Side chains at the interface of a RelE minibinder

The target is the addiction module toxin RelE, from Bacillota.

Target sequence: MKIKSTPSFKRELKQLAKKHYPINLLNDCLKAIANNDKPTLQKIKGHALTGKWKGYREFHPNRISSNKNQYDGWIVIYKFEENQLILVLVATGNHSILNK

Starting binder sequence: SKQIRRIRSLLKKLIKTLAKKYGKDHISVLYAMLILRELPKGEEKTFRRLLEVLNNIIKGDKDDPIIVSQAKRVRRATKKAIRKNFGKVDDND

Co-folded model of the target and the binder:
Amino acid sequence: MKIKSTPSFKRELKQLAKKHYPINLLNDCLKAIANNDKPTLQKIKGHALTGKWKGYREFHPNRISSNKNQYDGWIVIYKFEENQLILVLVATGNHSILNK
Amino acid sequence: SKQIRRIRSLLKKLIKTLAKKYGKDHISVLYAMLILRELPKGEEKTFRRLLEVLNNIIKGDKDDPIIVSQAKRVRRATKKAIRKNFGKVDDND
């Protein structure tokens, strides 16, 4: 599976990194998505979005850890392309990014 | 400083290797690039985040001896810089 990122995702990731978000958690989350690891996907609340976000999915990276903290509102929006051969990272931030 | 220049040089080599293997949009590449830009500030947090990234790369790419070797070189230089500039390193390997 190939990973692509949008310019929006890259800008938002940079902002989160400046705020000291635990970016390394994304590696395990993306591995779980790529391998269809259902227990881990359930833990990070990986699910399809609806409405204007139909065709997109989200997950909560901080849920892969055992600790509730200030990063619990952090989400990543993604989609599959090319019959699930490509995972596209679309956006990241707090849940308010869904209201755009 | 000389330590930061050494770390940056080794990290750039690792980033090029990772980008060639996984592409420029892979999370390890994107995050390592962000750390590379922050290293000149000399902040302890930046060095410790670099150690976390390197440990994850070593674990995740354990079957790639080139990546593991390059990541271990960056890790050694980073631990040395932490010891010299901030005292004790919490050594978990």

All structures and binding outcomes here are computed predictions, not measurements.

Is I27V/Y31N/R37L bad news for binding? In helix 2 of the starting binder, our reference, Ile27 nestles against the target's Phe9, Leu26, Asn27 and Leu30, Tyr31 meets target Ile23 and Asn24, and Arg37 lies near the like-charged target Lys14. Yes, predicted binding suffers, and no reliable pose emerges. Lost packing may outweigh any relief from repulsion, though the substitutions cannot be judged separately.

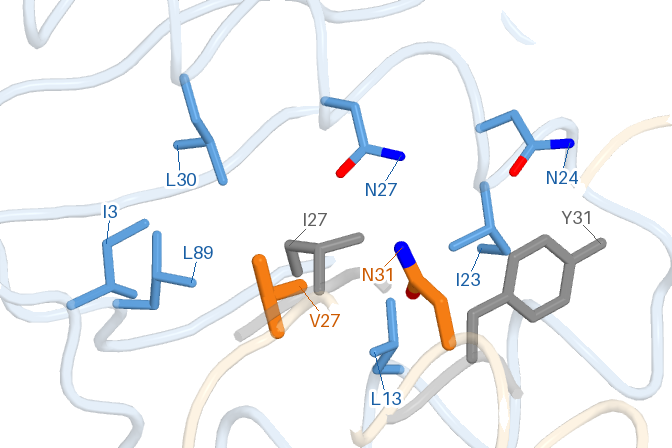
I27V and Y31N laid onto the reference pose near target Ile23, Asn24 and Leu30, with old side chains gray, new ones orange and target residues blue. These views use one predicted model apiece and draw its polar contacts as dashes; only those that persist from model to model count as bonds in the text.

Does I27Q, at that largely hydrophobic patch around target Phe9, enhance binding? No, it sharply reduces predicted binding and leaves the pose uncertain. Burying a polar amide there is probably costly.

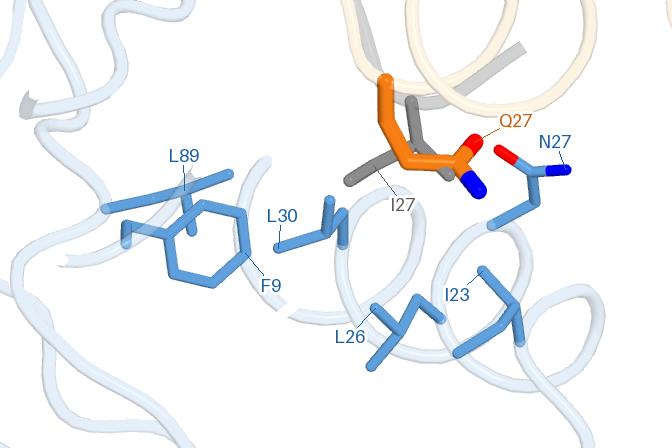
I27Q laid onto the reference pose near target Phe9, Leu26 and Leu30.

How does R49A compare with the reference? Arg49, in binder helix 3, rests against target His20 and hydrogen-bonds to its backbone. The design falls far short in predicted affinity, with no dependable pose. Alanine presumably cannot reach this target loop.

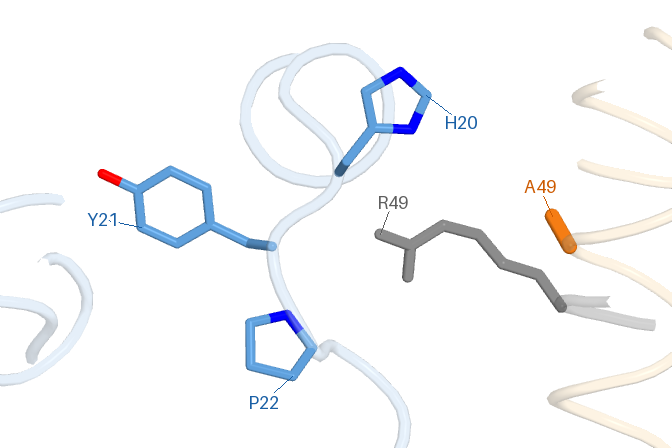
R49A beside target His20, Tyr21 and Pro22.

Is H26I bad news, given that the binder's loop residue His26 only grazes target Ile3 and Asn27? Yes, modelled binding suffers badly, and placement becomes uncertain. Such slight contacts do not explain the loss.

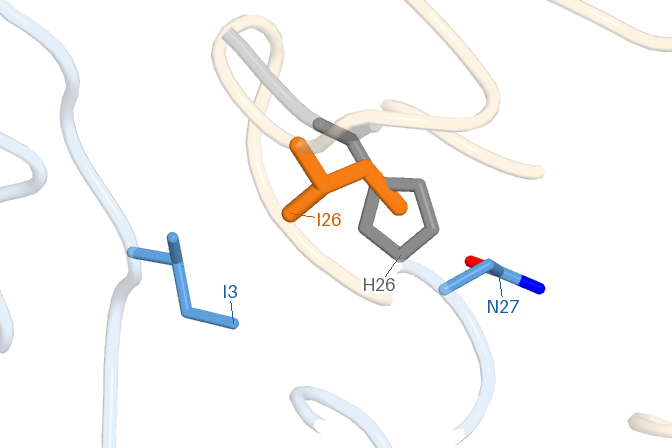
H26I beside target Ile3 and Asn27.

Does I27F, which puts an aromatic ring where isoleucine meets target Leu26 and Leu30, enhance binding? No, predicted binding drops steeply, without a trustworthy pose. Hydrophobicity alone seems insufficient, and the ring may be too bulky.

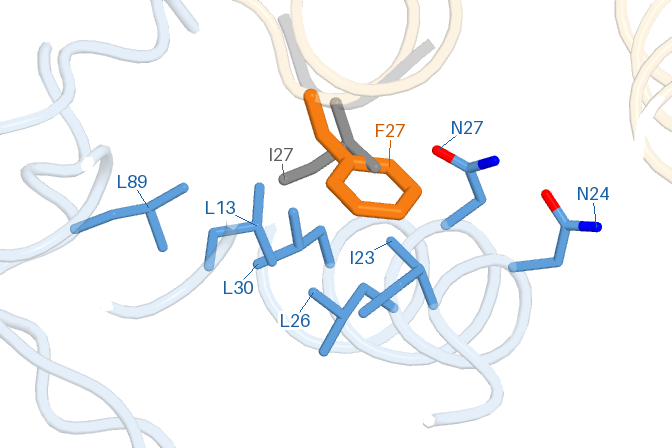
I27F laid onto the reference pose near target Leu26, Asn27 and Leu30.

How does D25P/I27M/E52R compare? Besides Ile27, it replaces the binder's Glu52, which brushes target Asn24 from helix 3, and its loop residue Asp25, which lies against target Lys4 and Ser5, hydrogen-bonds to that serine's backbone and forms a salt bridge with target Lys10. Predicted affinity falls far short, and no clear pose results. Losing the aspartate's bonds could contribute, but so could the other changes.

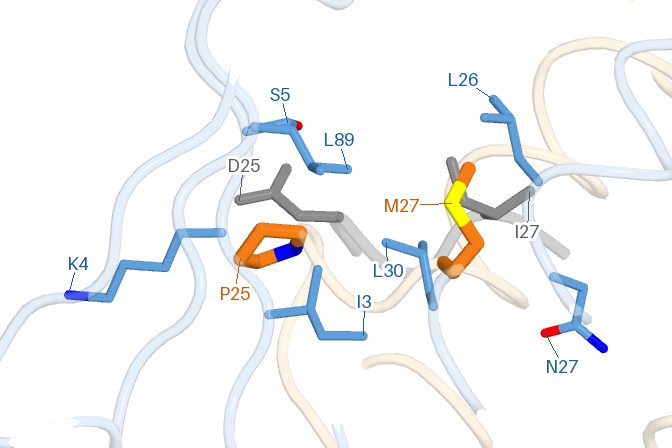
I27M and D25P near target Lys4, Ser5, Leu26 and Leu30.

Is S28L bad news? Ser28, in binder helix 2, makes only glancing contact with target Asn27. Yes, computed binding suffers greatly, and the pose is unresolved. Leucine may crowd a spot better suited to a smaller, polar group.

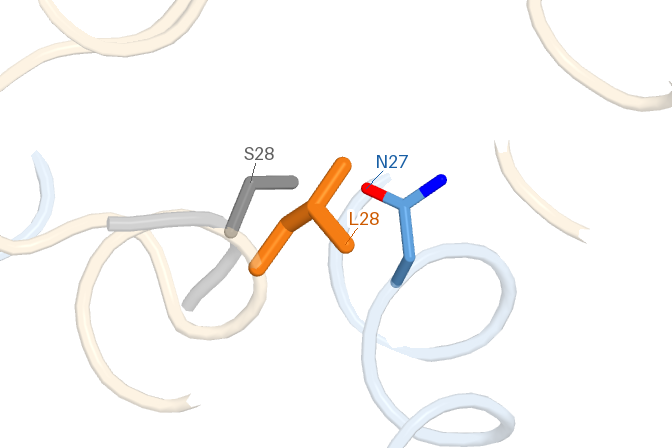
S28L beside target Asn27.

Does I27Y enhance binding at the patch where isoleucine meets target Phe9 and Leu30? No, it greatly reduces predicted binding, with no reliable placement. As with phenylalanine, the ring probably fits poorly.

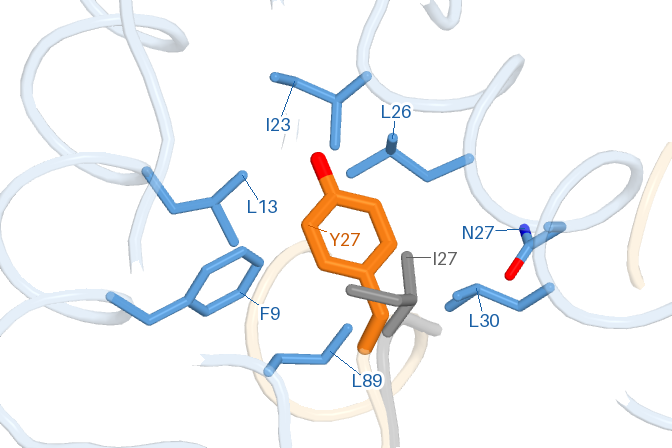
I27Y laid onto the reference pose near target Phe9, Leu26 and Leu30.

Where does S28P/L30V/R49A stand? It alters the binder's contacts with target Asn27 and His20 and shortens its helix 2 residue Leu30, which leans on target Lys10 and Leu13. It falls far below the reference in predicted affinity and lacks a convincing pose. R49A alone is already damaging, so the cost of the other substitutions is unknown.

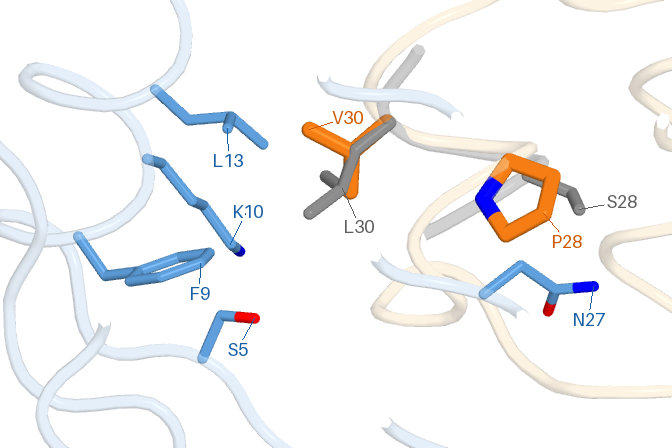
L30V and S28P near target Lys10, Leu13 and Asn27.

Is D25Q bad news? It puts a longer, neutral amide where aspartate bonds to target Ser5 and Lys10. Yes, predicted binding suffers severely, leaving the pose in doubt. The aspartate's charge, its short reach or both likely matter.

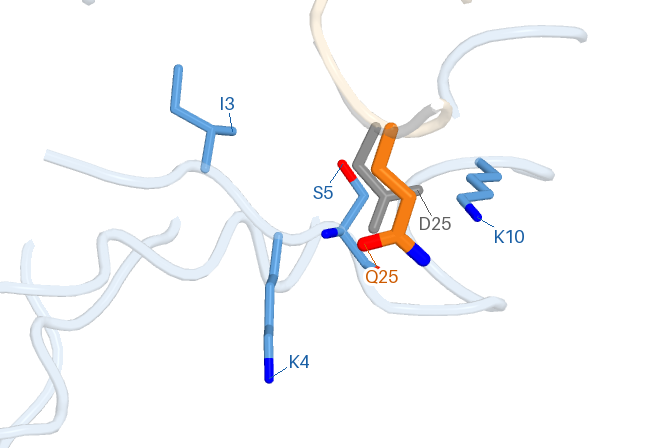
D25Q laid onto the reference pose near target Lys4, Ser5 and Lys10.

Does R49I, replacing the arginine that holds target His20, enhance binding? No, modelled binding is much weaker, and no firm pose appears. Like alanine, isoleucine has no side-chain hydrogen-bond donor, which may explain both losses.

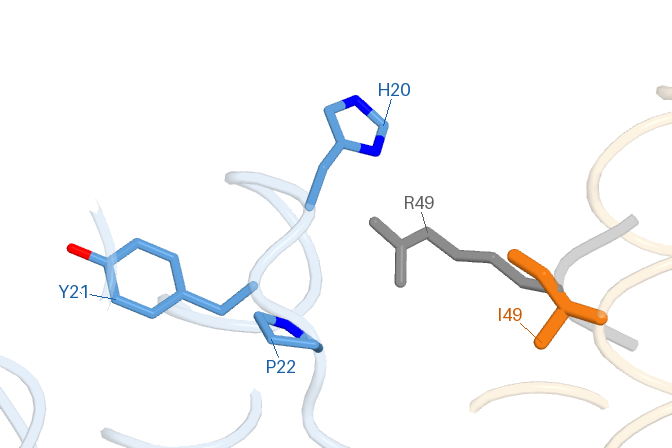
R49I beside target His20, Tyr21 and Pro22.

How does K45Y compare? Lys45, in binder helix 3, just skims target His20. The design outperforms the reference in predicted affinity and takes its place. Tyr45 lies against target His20 and hydrogen-bonds to its backbone, while binder Leu34 gains contact with target Leu13. A firmer hold on the loop is a plausible reason.

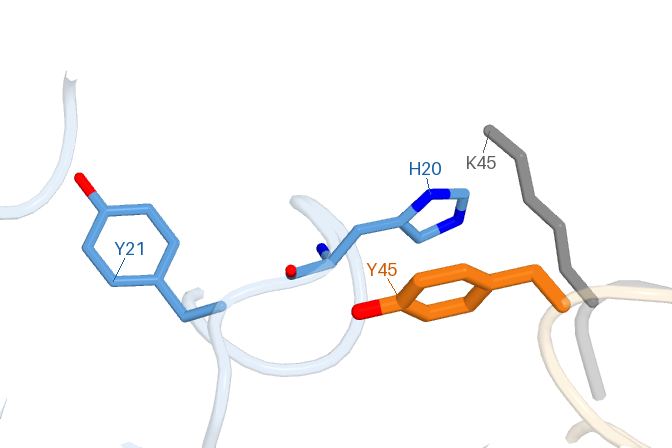
K45Y beside target His20 and Tyr21.

Is N56D bad news? In this reference, Asn56 of binder helix 3 only brushes target Asn24 and Asn27. Yes, predicted binding suffers. Asp56 hydrogen-bonds to target Asn24, but perhaps that does not repay the cost of drawing a charge away from water.

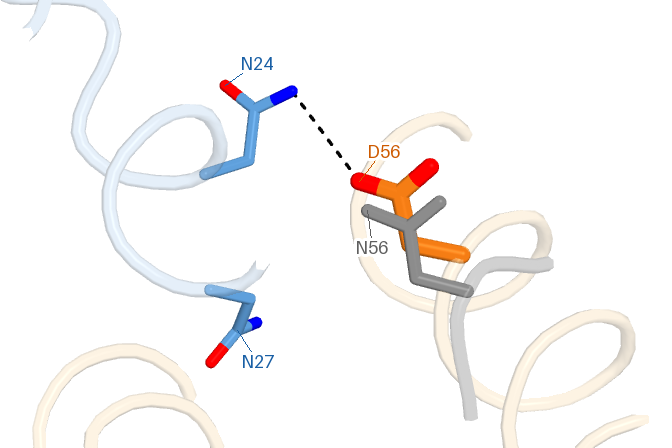
N56D beside target Asn24 and Asn27.

Does S28N enhance binding where serine grazes target Asn27? No, predicted binding is essentially unaltered, and serine stays. Asn28 hydrogen-bonds to target Asn27, but binder Ile27 loses contact with target Phe9, so the effects may cancel.

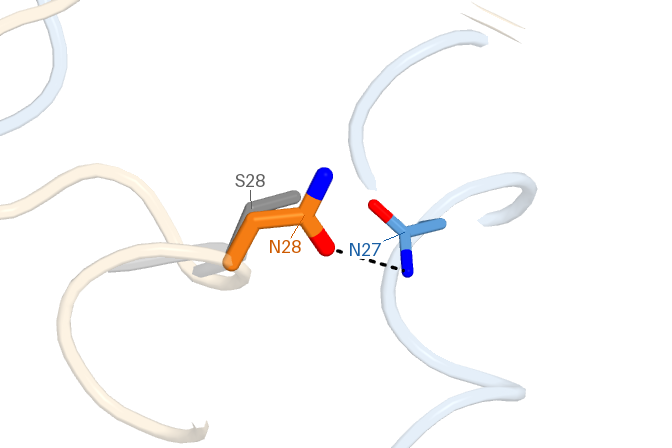
S28N beside target Asn27.

How does L34I/Y45K/R49A compare? Leu34, in binder helix 2, contacts target Leu13 and Lys14, binder Tyr45 holds target His20, and binder Arg49 now merely skims target Asn24. The design surpasses the reference in predicted affinity, and all three substitutions carry forward.

Ile34 keeps leucine's partners and adds target Ala17, Lys45 rests on target His20 without the hydrogen bond, and Ala49 makes no lasting contact. Elsewhere, binder Tyr31 reaches target Ala17, and binder Glu38 meets target Lys18, with binder Lys41 nearby. Better seating of helix 2 may make arginine dispensable here, although no single substitution can take the credit.

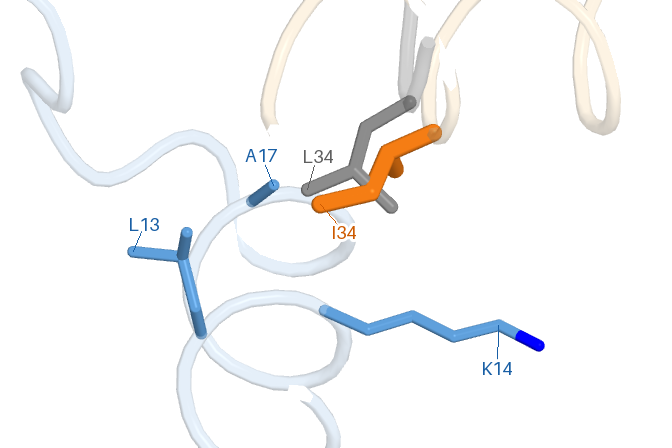
L34I beside target Leu13, Lys14 and Ala17.

Is K41E bad news? Lys41, in binder helix 2, sits near the positive charge of target Lys18. Yes, predicted binding suffers heavily. Glu41 finds no steady partner, and binder Glu38 loses its packing against target Lys18. The neighbouring glutamates may repel each other, unsettling that contact.

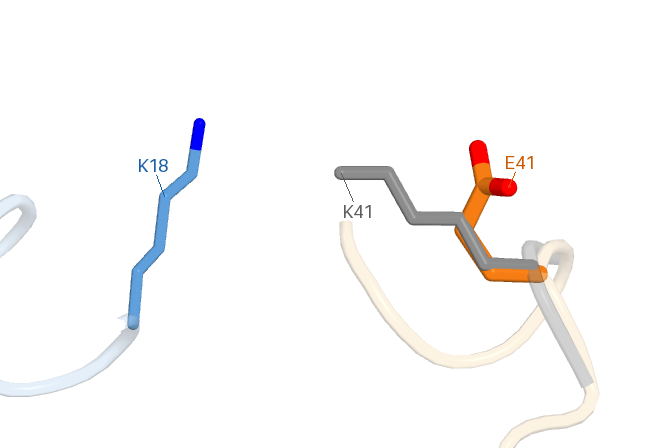
K41E beside target Lys18.

Does K45N enhance binding where lysine rests on target His20? No, it reduces computed binding by a wide margin. Asn45 touches and hydrogen-bonds to that histidine, but binder Asp25 loses its hydrogen bond to target Ser5, and binder Glu38 its packing against target Lys18. Being shorter than lysine or tyrosine, asparagine may pull the binder out of position.

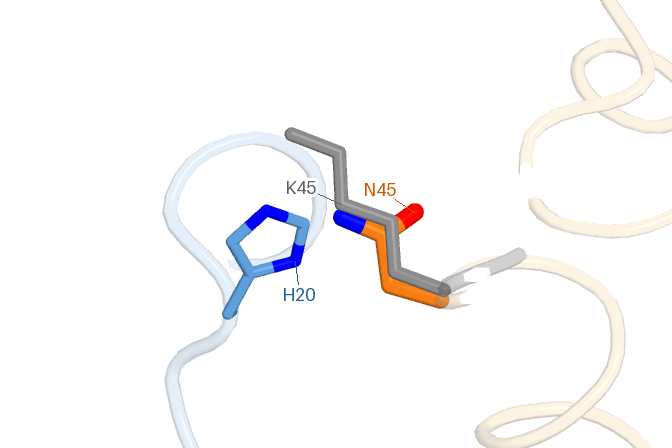
K45N beside target His20.

How does E52I compare, at the helix 3 glutamate that brushes target Asn24? It falls far short in predicted affinity. Ile52 settles against that asparagine, while binder Tyr31 and Asn56 both lose their packing against it. The new contact seems to displace more useful ones.

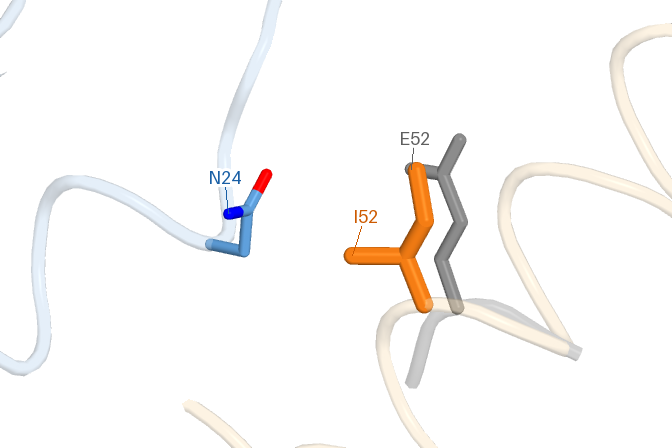
E52I beside target Asn24.

Is V53L bad news? Val53, in binder helix 3, scarcely reaches target Asn24. No, good news: predicted binding rises, and this becomes the reference. Leu53 also makes only faint contact, but binder Ser28 gains a hydrogen bond to target Asn27. The benefit may be indirect, through adjusted packing between the binder's helices.

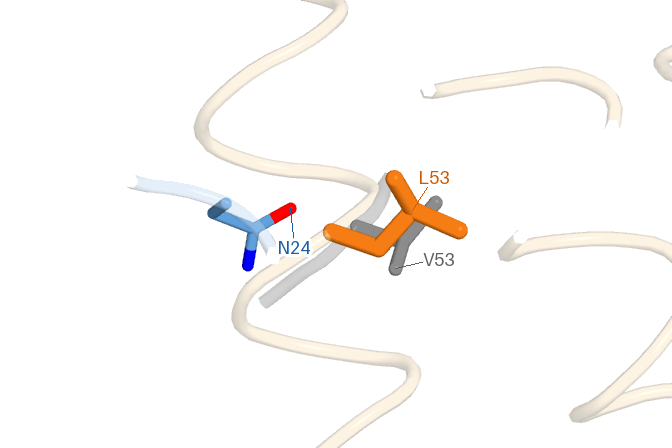
V53L beside target Asn24.

The best design overall carries L34I/R49A/V53L relative to the start and is predicted to bind far better, with a confidently modelled interface.

Final binder sequence: SKQIRRIRSLLKKLIKTLAKKYGKDHISVLYAMIILRELPKGEEKTFRALLELLNNIIKGDKDDPIIVSQAKRVRRATKKAIRKNFGKVDDND

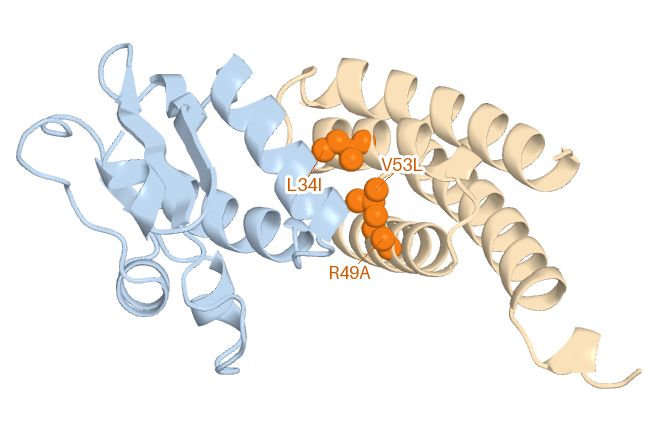
The whole final complex, with the target pale blue, the binder pale orange and side chains that differ from the start as orange spheres.

What, then, does RelE want from a binder? The predictions favor isoleucine at binder position 27 against target Phe9, Leu26 and Leu30, with binder Leu30, Tyr31 and Ile34 extending the hydrophobic surface over target Leu13, Ala17 and Ile23. Around this core they favor acidic binder residues, Asp25 and Glu38, forming salt bridges with target Lys10 and Lys18, and small neutral ones, Ser28 and Asn56, hydrogen-bonding to target Asn27 and Asn24. They also favor a long side chain reaching target His20 from binder position 45 or 49, leucine at 53, and keeping binder His26 and Lys41.

In the binder, they argue against aromatic rings or glutamine at 27, glutamine at 25, leucine at 28, asparagine at 45, isoleucine at 52 and negative charge at 41 or 56. A new contact with this target has to be weighed against those it disturbs.